Q: The target is the PTS system mannose/fructose/N-acetylgalactosamine-transporter subunit IIB from Fusobacterium, possibly one domain of it.

Target sequence: MIKFCRIDDKLLHGQIVMAWTRFVGAEHIVVVNDEAAQDQFKKMTLGLAKPAGVGLSVFTVEEAIKKLGAGTKKVIMVVTGNTNDALRLAERISEIKEINYGGIRQKENAQKYGDAVFLDEKDIENSKKILEKGVEINIQQLPTHPIVYLKNLL

Starting nanobody: QVQLQESGGGLVQAGGSLRLSCAASGSTSIINLAGWYRQAPGKEREFVAGITRDGATKYADSVKGRFTISRDNAKNTVYLQMNSLKPEDTAVYYCAVEGYSSDGSLRGLIVLYGYWGQGTQVTVSS

Folding the sequences together gives this model.
Amino acid sequence: MIKFCRIDDKLLHGQIVMAWTRFVGAEHIVVVNDEAAQDQFKKMTLGLAKPAGVGLSVFTVEEAIKKLGAGTKKVIMVVTGNTNDALRLAERISEIKEINYGGIRQKENAQKYGDAVFLDEKDIENSKKILEKGVEINIQQLPTHPIVYLKNLL
Amino acid sequence: QVQLQESGGGLVQAGGSLRLSCAASGSTSIINLAGWYRQAPGKEREFVAGITRDGATKYADSVKGRFTISRDNAKNTVYLQMNSLKPEDTAVYYCAVEGYSSDGSLRGLIVLYGYWGQGTQVTVSS
């Protein structure tokens, strides 16, 4: 079952990924990123960044839709790198009910919505489409931080 | 599982050379990728060089042209030849490998495994 779905533009950031993995009780992390899934050395670096005792898969978005759409009894944490891919997942995987915006770094013409969350016009457009699918969006960098819901800021 | 043992570290003067070795044992048939990472005091561990089973390589920009990664699949050993060493190359060097395993409980999800060595110190004096 998909227990947690997160955007982090660094995909797996050591201390952050350990905190969320422990909080969620995740048995397996599914990283969804087309570039990483097709780059053997980027997959290697991701495999080395994961917490001990937790499994890792690195998929393209289409692979993730096929593999996660079939369901599993394992507690799964899904991580993707941007709002475009998060929208693609939310459109095709009905089990995803909420997406955590954990890390979306500063870029040109982006506005700040959280300590580590900066959204440009395209990110906002994607986020509105995610919300229209009935998928909640929360902003929370770490499990101990306060939760802010993006819908209340738009 | 896979066990990794690094060797070949030590103290060397700037401009010198060292050759690191990483011998793999255990379930080595699962190894697809091998590489070297390094960690200087107070810094995050960073990628240095990697090599595929069929010999394709990648290097961090900071070492390109100076370092050469190679592997001997028959001996399950990965090498890092480090030439033209600089004081900023001072770090603990870690061998790492990535492998695959099928886990039927994940309904065909591919499980990637990463294994680290214990590390070997490289110190480059000026």
């Amino acid at each position: 079952m998909i227990k947690f779905c997160r955007i982090d533009d660094k995909l797996l950031h050591g201390q952050i990924v350990m905190a969320w993995t422990r909080f969620v009780g995740a048995e397996h992390i599914v990283v969804v990123n087309d570039e990483a899934a097709q780059d053997q050395f980027k997959k290697m670096t991701l495999g080395l960044a994961k917490p001990a005792g937790v499994g890792l898969s690195v998929f393209t978005v289409e692979e993730a839709i096929k593999k996660l759409g079939a369901g599993t009894k394992k507690v799964i944490m899904v991580v993707t790198g941007n709002t475009n891919d998060a929208l693609r997942l939310a459109e095709r995987i009905s089990e995803i009910k909420e997406i955590n915006y954990g890390g979306i770094r500063q870029k040109e013409n982006a506005q700040k919505y959280g300590d580590a969350v900066f959204l440009d016009e395209k990110d906002i457009e994607n986020s509105k489409k995610i919300l229209e699918k009935g998928v909640e969006i929360n902003i929370q960098q770490l499990p101990t931080h306060p939760i802010v819901y993006l819908k209340n800021l738009l | 599982q896979v066990q990794l043992q690094e060797s070949g570290g030590g103290l060397v003067q700037a401009g010198g050379s060292l050759r690191l070795s990483c011998a793999a044992s255990g379930s080595t048939s699962i190894i697809n990728l091998a590489g070297w990472y390094r960690q200087a005091p107070g810094k995050e561990r960073e990628f240095v060089a990697g090599i595929t089973r069929d010999g394709a390589t990648k290097y961090a920009d900071s070492v390109k042209g100076r370092f050469t990664i190679s592997r001997d699949n028959a001996k399950n050993t990965v090498y890092l030849q480090m030439n033209s060493l600089k004081p900023e190359d001072t770090a603990v060097y870690y061998c790492a490998v990535e492998g695959y395993s099928s886990d039927g409980s994940l309904r065909g999800l591919i499980v990637l495994y990463g294994y680290w060595g214990q590390g070997t110190q490289v110190t480059v004096s000026s």

A: Every structure and binding outcome here comes from computation rather than measurement.

Q: Numbering each chain sequentially, the first trial changes the binder's L to V at position 33 in CDR1 and L to W at position 109 in CDR3. L33 touches target Q40 and M44; L109 touches target F59 and K67. What happens?

A: The pair is expected to enhance affinity greatly and becomes the parent sequence. V33 adds target F41, while W109 extends to target H28, V30, L68 and I76. Binder D103 and S105 engage target K74, though binder K58 loses its salt bridge to target D39. The large indole plausibly fills a mostly hydrophobic patch, but neither mutation is isolated.

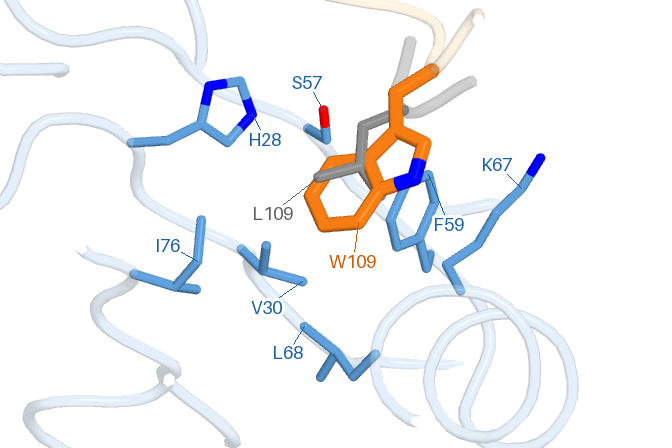
L to W at position 109 near target H28, V30, F59, K67, L68 and I76, with the old side chain gray, the new orange and the target blue. Here and below, any dashes link polar atoms that lie close in one sampled model; only those that persist from model to model count as bonds in the text.

Q: What about W to Q at position 109, where the binder's tryptophan covers that patch?

A: It underperforms badly in silico, and the parent sequence stays. No reliable binding arrangement emerges. Leucine and tryptophan both give one, suggesting this spot needs hydrophobic bulk.

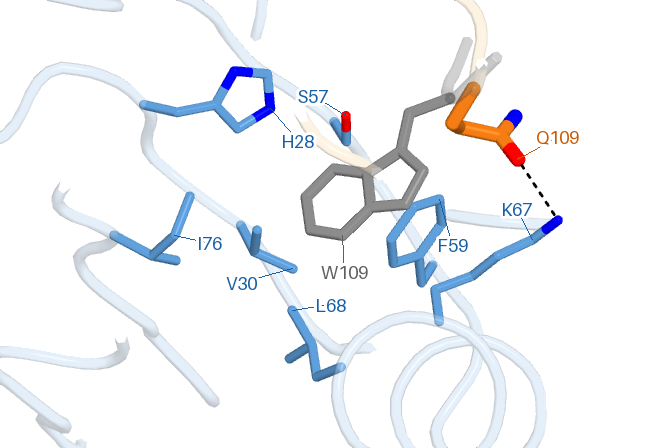
W to Q at position 109, with target H28, V30, F59, K67, L68 and I76.

Q: Binder V111 in CDR3 rests against target H28. How does V to A at position 111 fare?

A: It is predicted to be harmful and is dropped. A111 only grazes target H28, L56 and S57. Valine's branches probably supply packing that a new backbone hydrogen bond, from binder G108 to target K67, cannot replace.

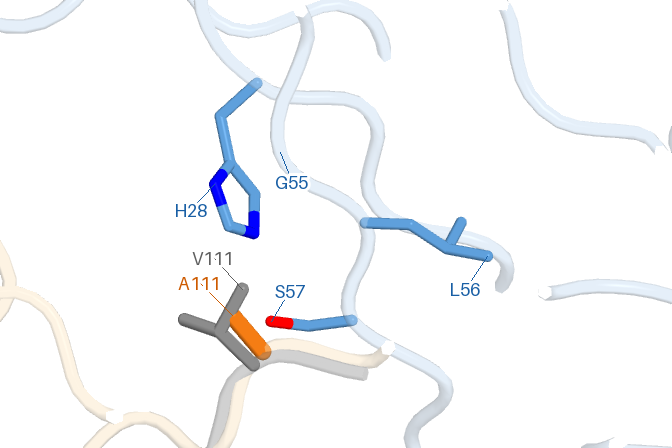
V to A at position 111, beside target H28, G55, L56 and S57.

Q: And R to V at position 107? This CDR3 arginine skims target A70 and G71.

A: The mutation is predicted to be harmless, without benefit, and is not kept. V107 makes no lasting target contact, and small gains and losses appear elsewhere. The arginine seems peripheral.

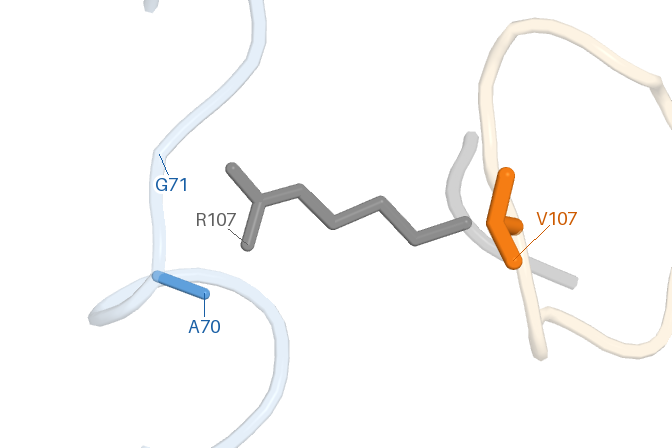
R to V at position 107, near target A70 and G71.

Q: Binder G35 in CDR1 has only faint contact with target M44. What does G to Y at position 35 do?

A: It is expected to reduce affinity sharply and is discarded. Y35 presses against M44, but contacts vanish between binder V33 and target F41, binder S105 and target K74, and binder L112 and target V58. The ring probably needs more room than is available and shifts the binder.

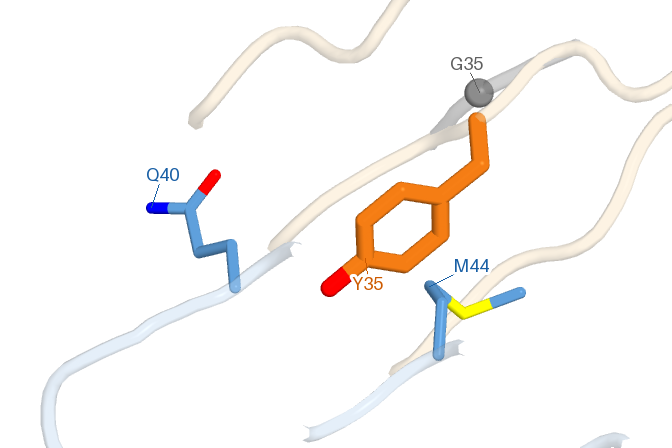
G to Y at position 35 near target Q40 and M44, with the old binder overlaid on the new pose.

Q: Next come A to S at position 34 and K to R at position 58. Binder A34 brushes target M44, and K58 in CDR2 lies against target F41. The result?

A: The predicted effect is positive, and both enter the parent sequence. S34 still only brushes M44, whereas R58 keeps F41 and restores the salt bridge to target D39. Binder N32 also hydrogen-bonds to target Q40. Arginine's broad, charged tip may suit neighboring acidic and aromatic residues, though serine could contribute too.

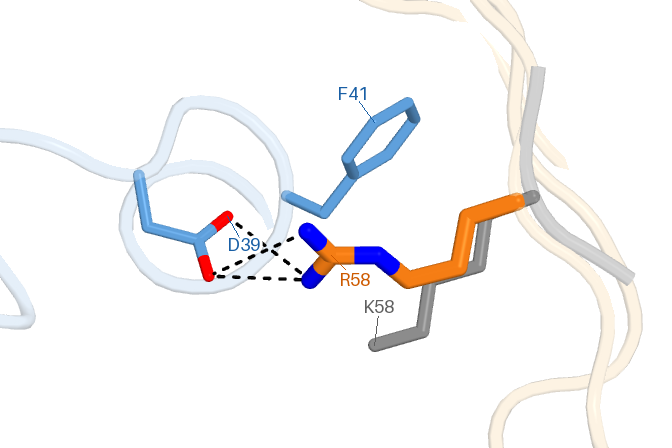
K to R at position 58, with target D39 and F41.

Q: In CDR2, binder G50 and A56 both graze target F41. What follows from G to K at position 50 with A to P at position 56?

A: The predicted effect is strongly negative, so neither stays. K50 touches target F41 and M44 and hydrogen-bonds to target T45 and the F41 backbone, while P56 remains marginal. However, binder framework residue Y37 loses M44 and its own T45 hydrogen bond. Lysine may crowd it out, or proline may strain the loop.

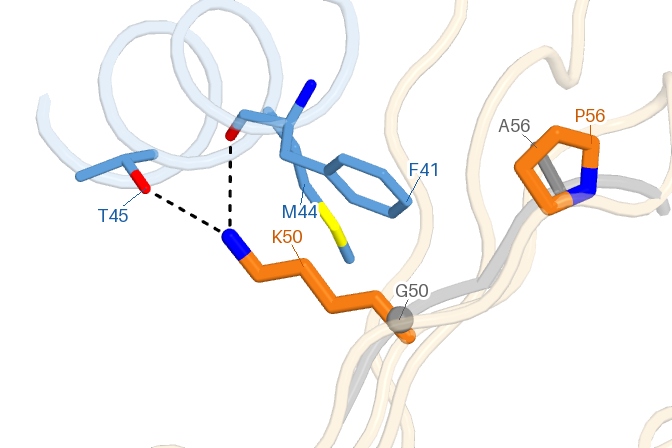
G to K at position 50 and A to P at position 56, with target F41, M44 and T45.

Q: Consider S to E at position 34 with E to Y at position 98. Binder S34 skims target M44, and E98 in CDR3 leans on it.

A: The pair is predicted to be neutral, leaving the parent sequence unchanged. E34 stays marginal, and Y98 touches target K43 as well as M44. Losses elsewhere, including binder D103's salt bridge to target K74, may offset that gain.

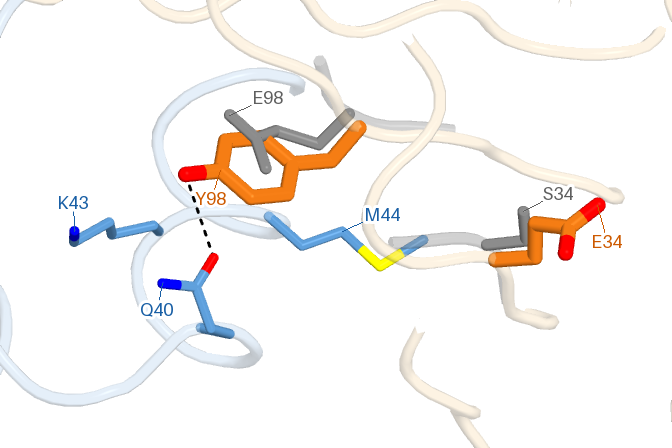
E to Y at position 98 and S to E at position 34, near target Q40, K43 and M44.

Q: What about E to V at position 98 alone, again replacing the glutamate against target M44?

A: This outperforms the parent sequence in silico and replaces it. V98 contacts M44, G47 and L48 along a target helix, although a few binder contacts elsewhere fade. A compact, nonpolar side chain probably fits this greasy surface better than a charged one.

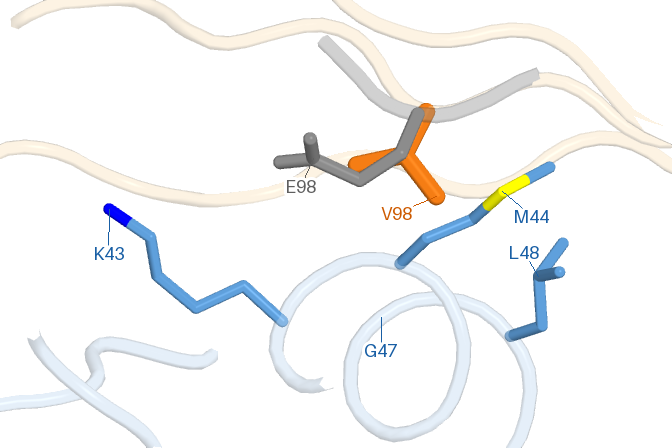
E to V at position 98, with target K43, M44, G47 and L48.

Q: Take S to F at position 34 and L to F at position 112. Binder S34 brushes target M44; L112 in CDR3 touches target K43, G47 and L56, with a backbone hydrogen bond to L56.

A: Together they are expected to reduce affinity and are set aside. F34 gains nothing, and F112 keeps the backbone bond but trades target G47 for V58. Binder V98 also loses G47, and binder D103 and S105 release target K74. Extra bulk may displace CDR3, though either ring could be responsible.

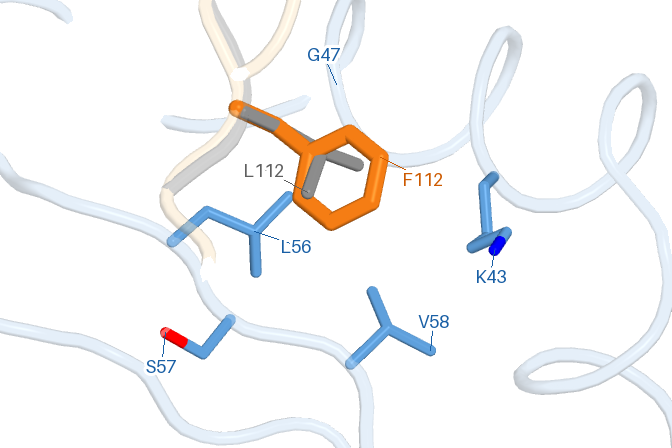
L to F at position 112, among target K43, G47, L56, S57 and V58.

Q: How about Y to E at position 100 and Y to K at position 113, both in CDR3? Binder Y100 grazes target Q40 and K43, while Y113 has no stable contact.

A: Predicted affinity hardly moves, and neither is kept. E100 forms a salt bridge with target K43, K113 stays unengaged, and binder D103 loses its bridge to target K74. The exchange of salt bridges may simply cancel out.

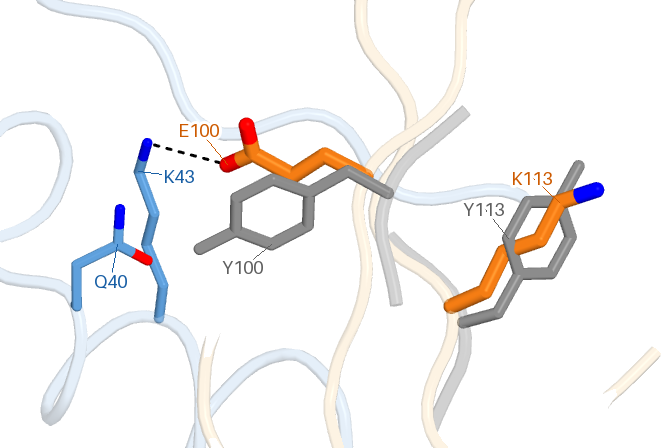
Y to E at position 100 and Y to K at position 113, with target Q40 and K43.

Q: Binder R107 now touches target A70 and hydrogen-bonds to its backbone. What does R to G at position 107 do?

A: It is predicted to be harmless, though no improvement, so arginine stays. G107 loses both interactions. Together with the valine result, this suggests they contribute little.

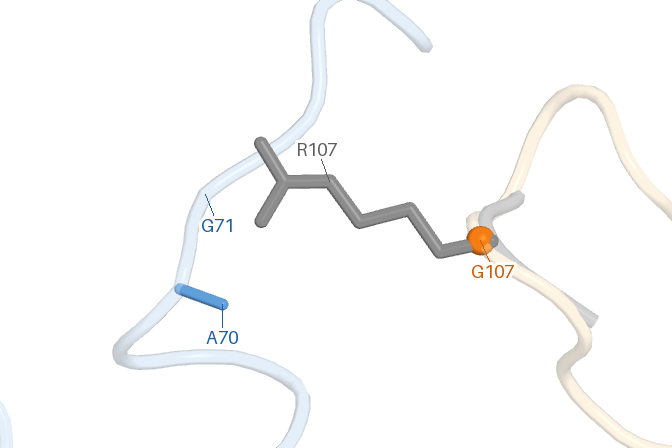
R to G at position 107, near target A70 and G71.

Q: Now N to L at position 32 and V to S at position 111. Binder N32 in CDR1 lightly touches target Q40, and V111 meets target H28. How do they fare?

A: They underperform in silico and are dropped. L32 stays marginal, S111 only skims target H28, L56 and S57, and binder Y37 loses its hydrogen bond to target T45. The alanine result points toward lost packing at position 111, but L32 may share responsibility.

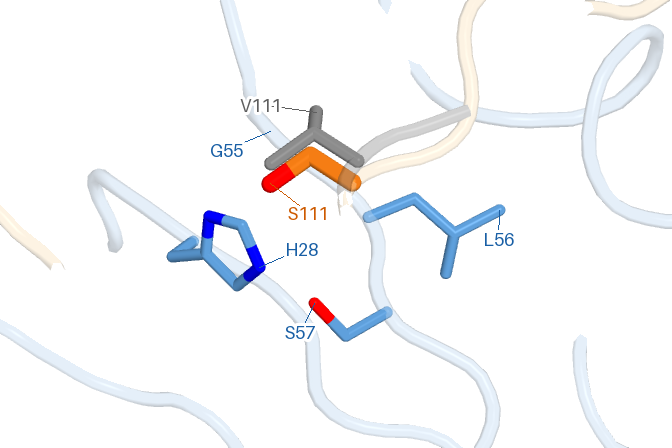
V to S at position 111, beside target H28, G55, L56 and S57.

Q: What of T to Y at position 52 with V to A at position 98? Binder T52 in CDR2 touches target Q40 and F41; V98 touches target M44, G47 and L48.

A: The combination is predicted to be very harmful and is rejected. Y52 retains threonine's partners, while A98 keeps only M44, and binder Y37 loses M44. Shrinking valine probably leaves a gap against the helix, although the bulky tyrosine could also interfere.

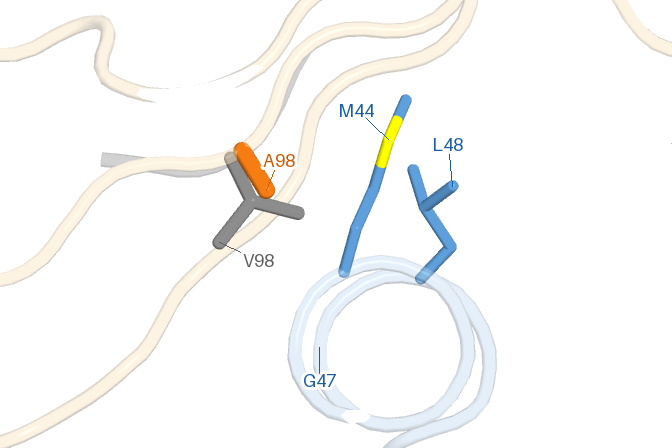
V to A at position 98, with target M44, G47 and L48.

Q: And A to S at position 56, where the binder's alanine just reaches target F41?

A: The predicted effect is negligible, so the parent sequence stands. S56 makes equally faint contact, probably too far out for its hydroxyl to matter.

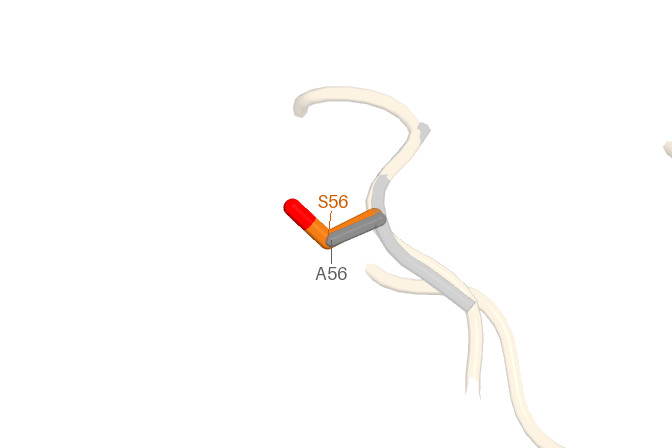
A to S at position 56, with no target residue close enough to be drawn.

Q: In CDR3, binder L106 touches target H28 and K74, and I110 makes a backbone hydrogen bond to target S57. What about L to I at position 106 and I to V at position 110?

A: The pair is predicted to be neutral and is not adopted. Both positions keep their contacts, as might be expected of conservative swaps. Binder D103 and S105 lose target K74 without apparent cost.

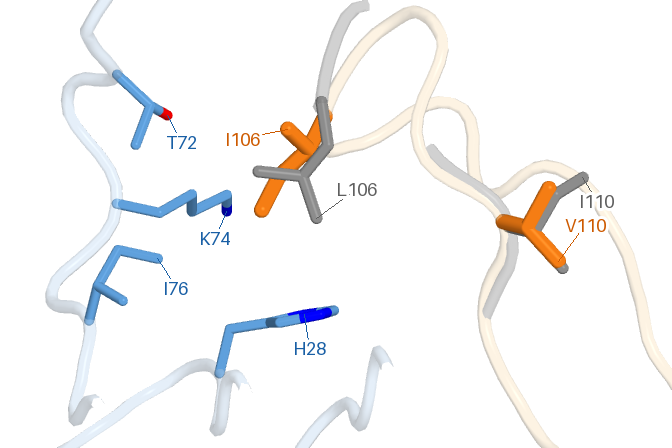
L to I at position 106 and I to V at position 110, with target H28, T72, K74 and I76.

Q: Which design is best overall?

A: The parent sequence carrying V33, S34, R58, V98 and W109 far outperforms the start in silico, with a confidently modelled interface.

Its sequence: QVQLQESGGGLVQAGGSLRLSCAASGSTSIINVSGWYRQAPGKEREFVAGITRDGATRYADSVKGRFTISRDNAKNTVYLQMNSLKPEDTAVYYCAVVGYSSDGSLRGWIVLYGYWGQGTQVTVSS

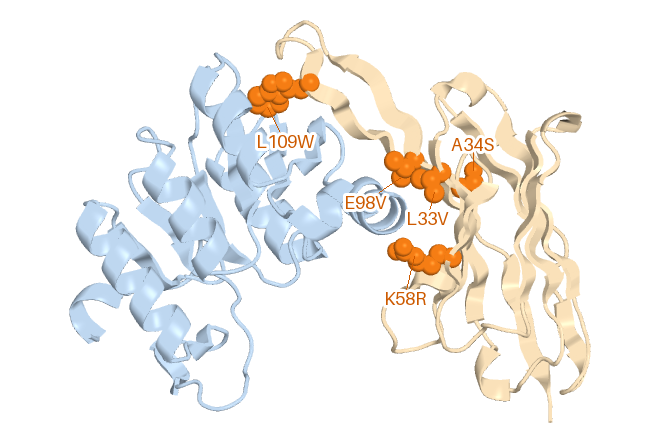
The final complex, with the target pale blue, the binder pale orange and side chains that differ from the start as orange spheres.

Q: What does this target want from a binder?

A: The predictions favor hydrophobic coverage of two surfaces. At the target patch around V30, F59, L68 and I76, they favor a large nonpolar residue like binder W109, with V111 against neighboring target H28. Along the target helix bearing F41, M44 and L48, they favor compact, nonpolar V98, accompanied by binder V33, Y37 and L112. Backbone hydrogen bonds from binder I110 and L112 hold the target strand at L56 and S57, and binder R58 suits target D39 and F41.

Binder position 107 is tolerant, and the polar contacts to target K74 appear dispensable. The predictions argue against glutamine at binder position 109, shrinking V111 and adding bulk at G35. Less certainly, because those mutations come in pairs, they disfavor enlarging G50 or L112 and shrinking V98.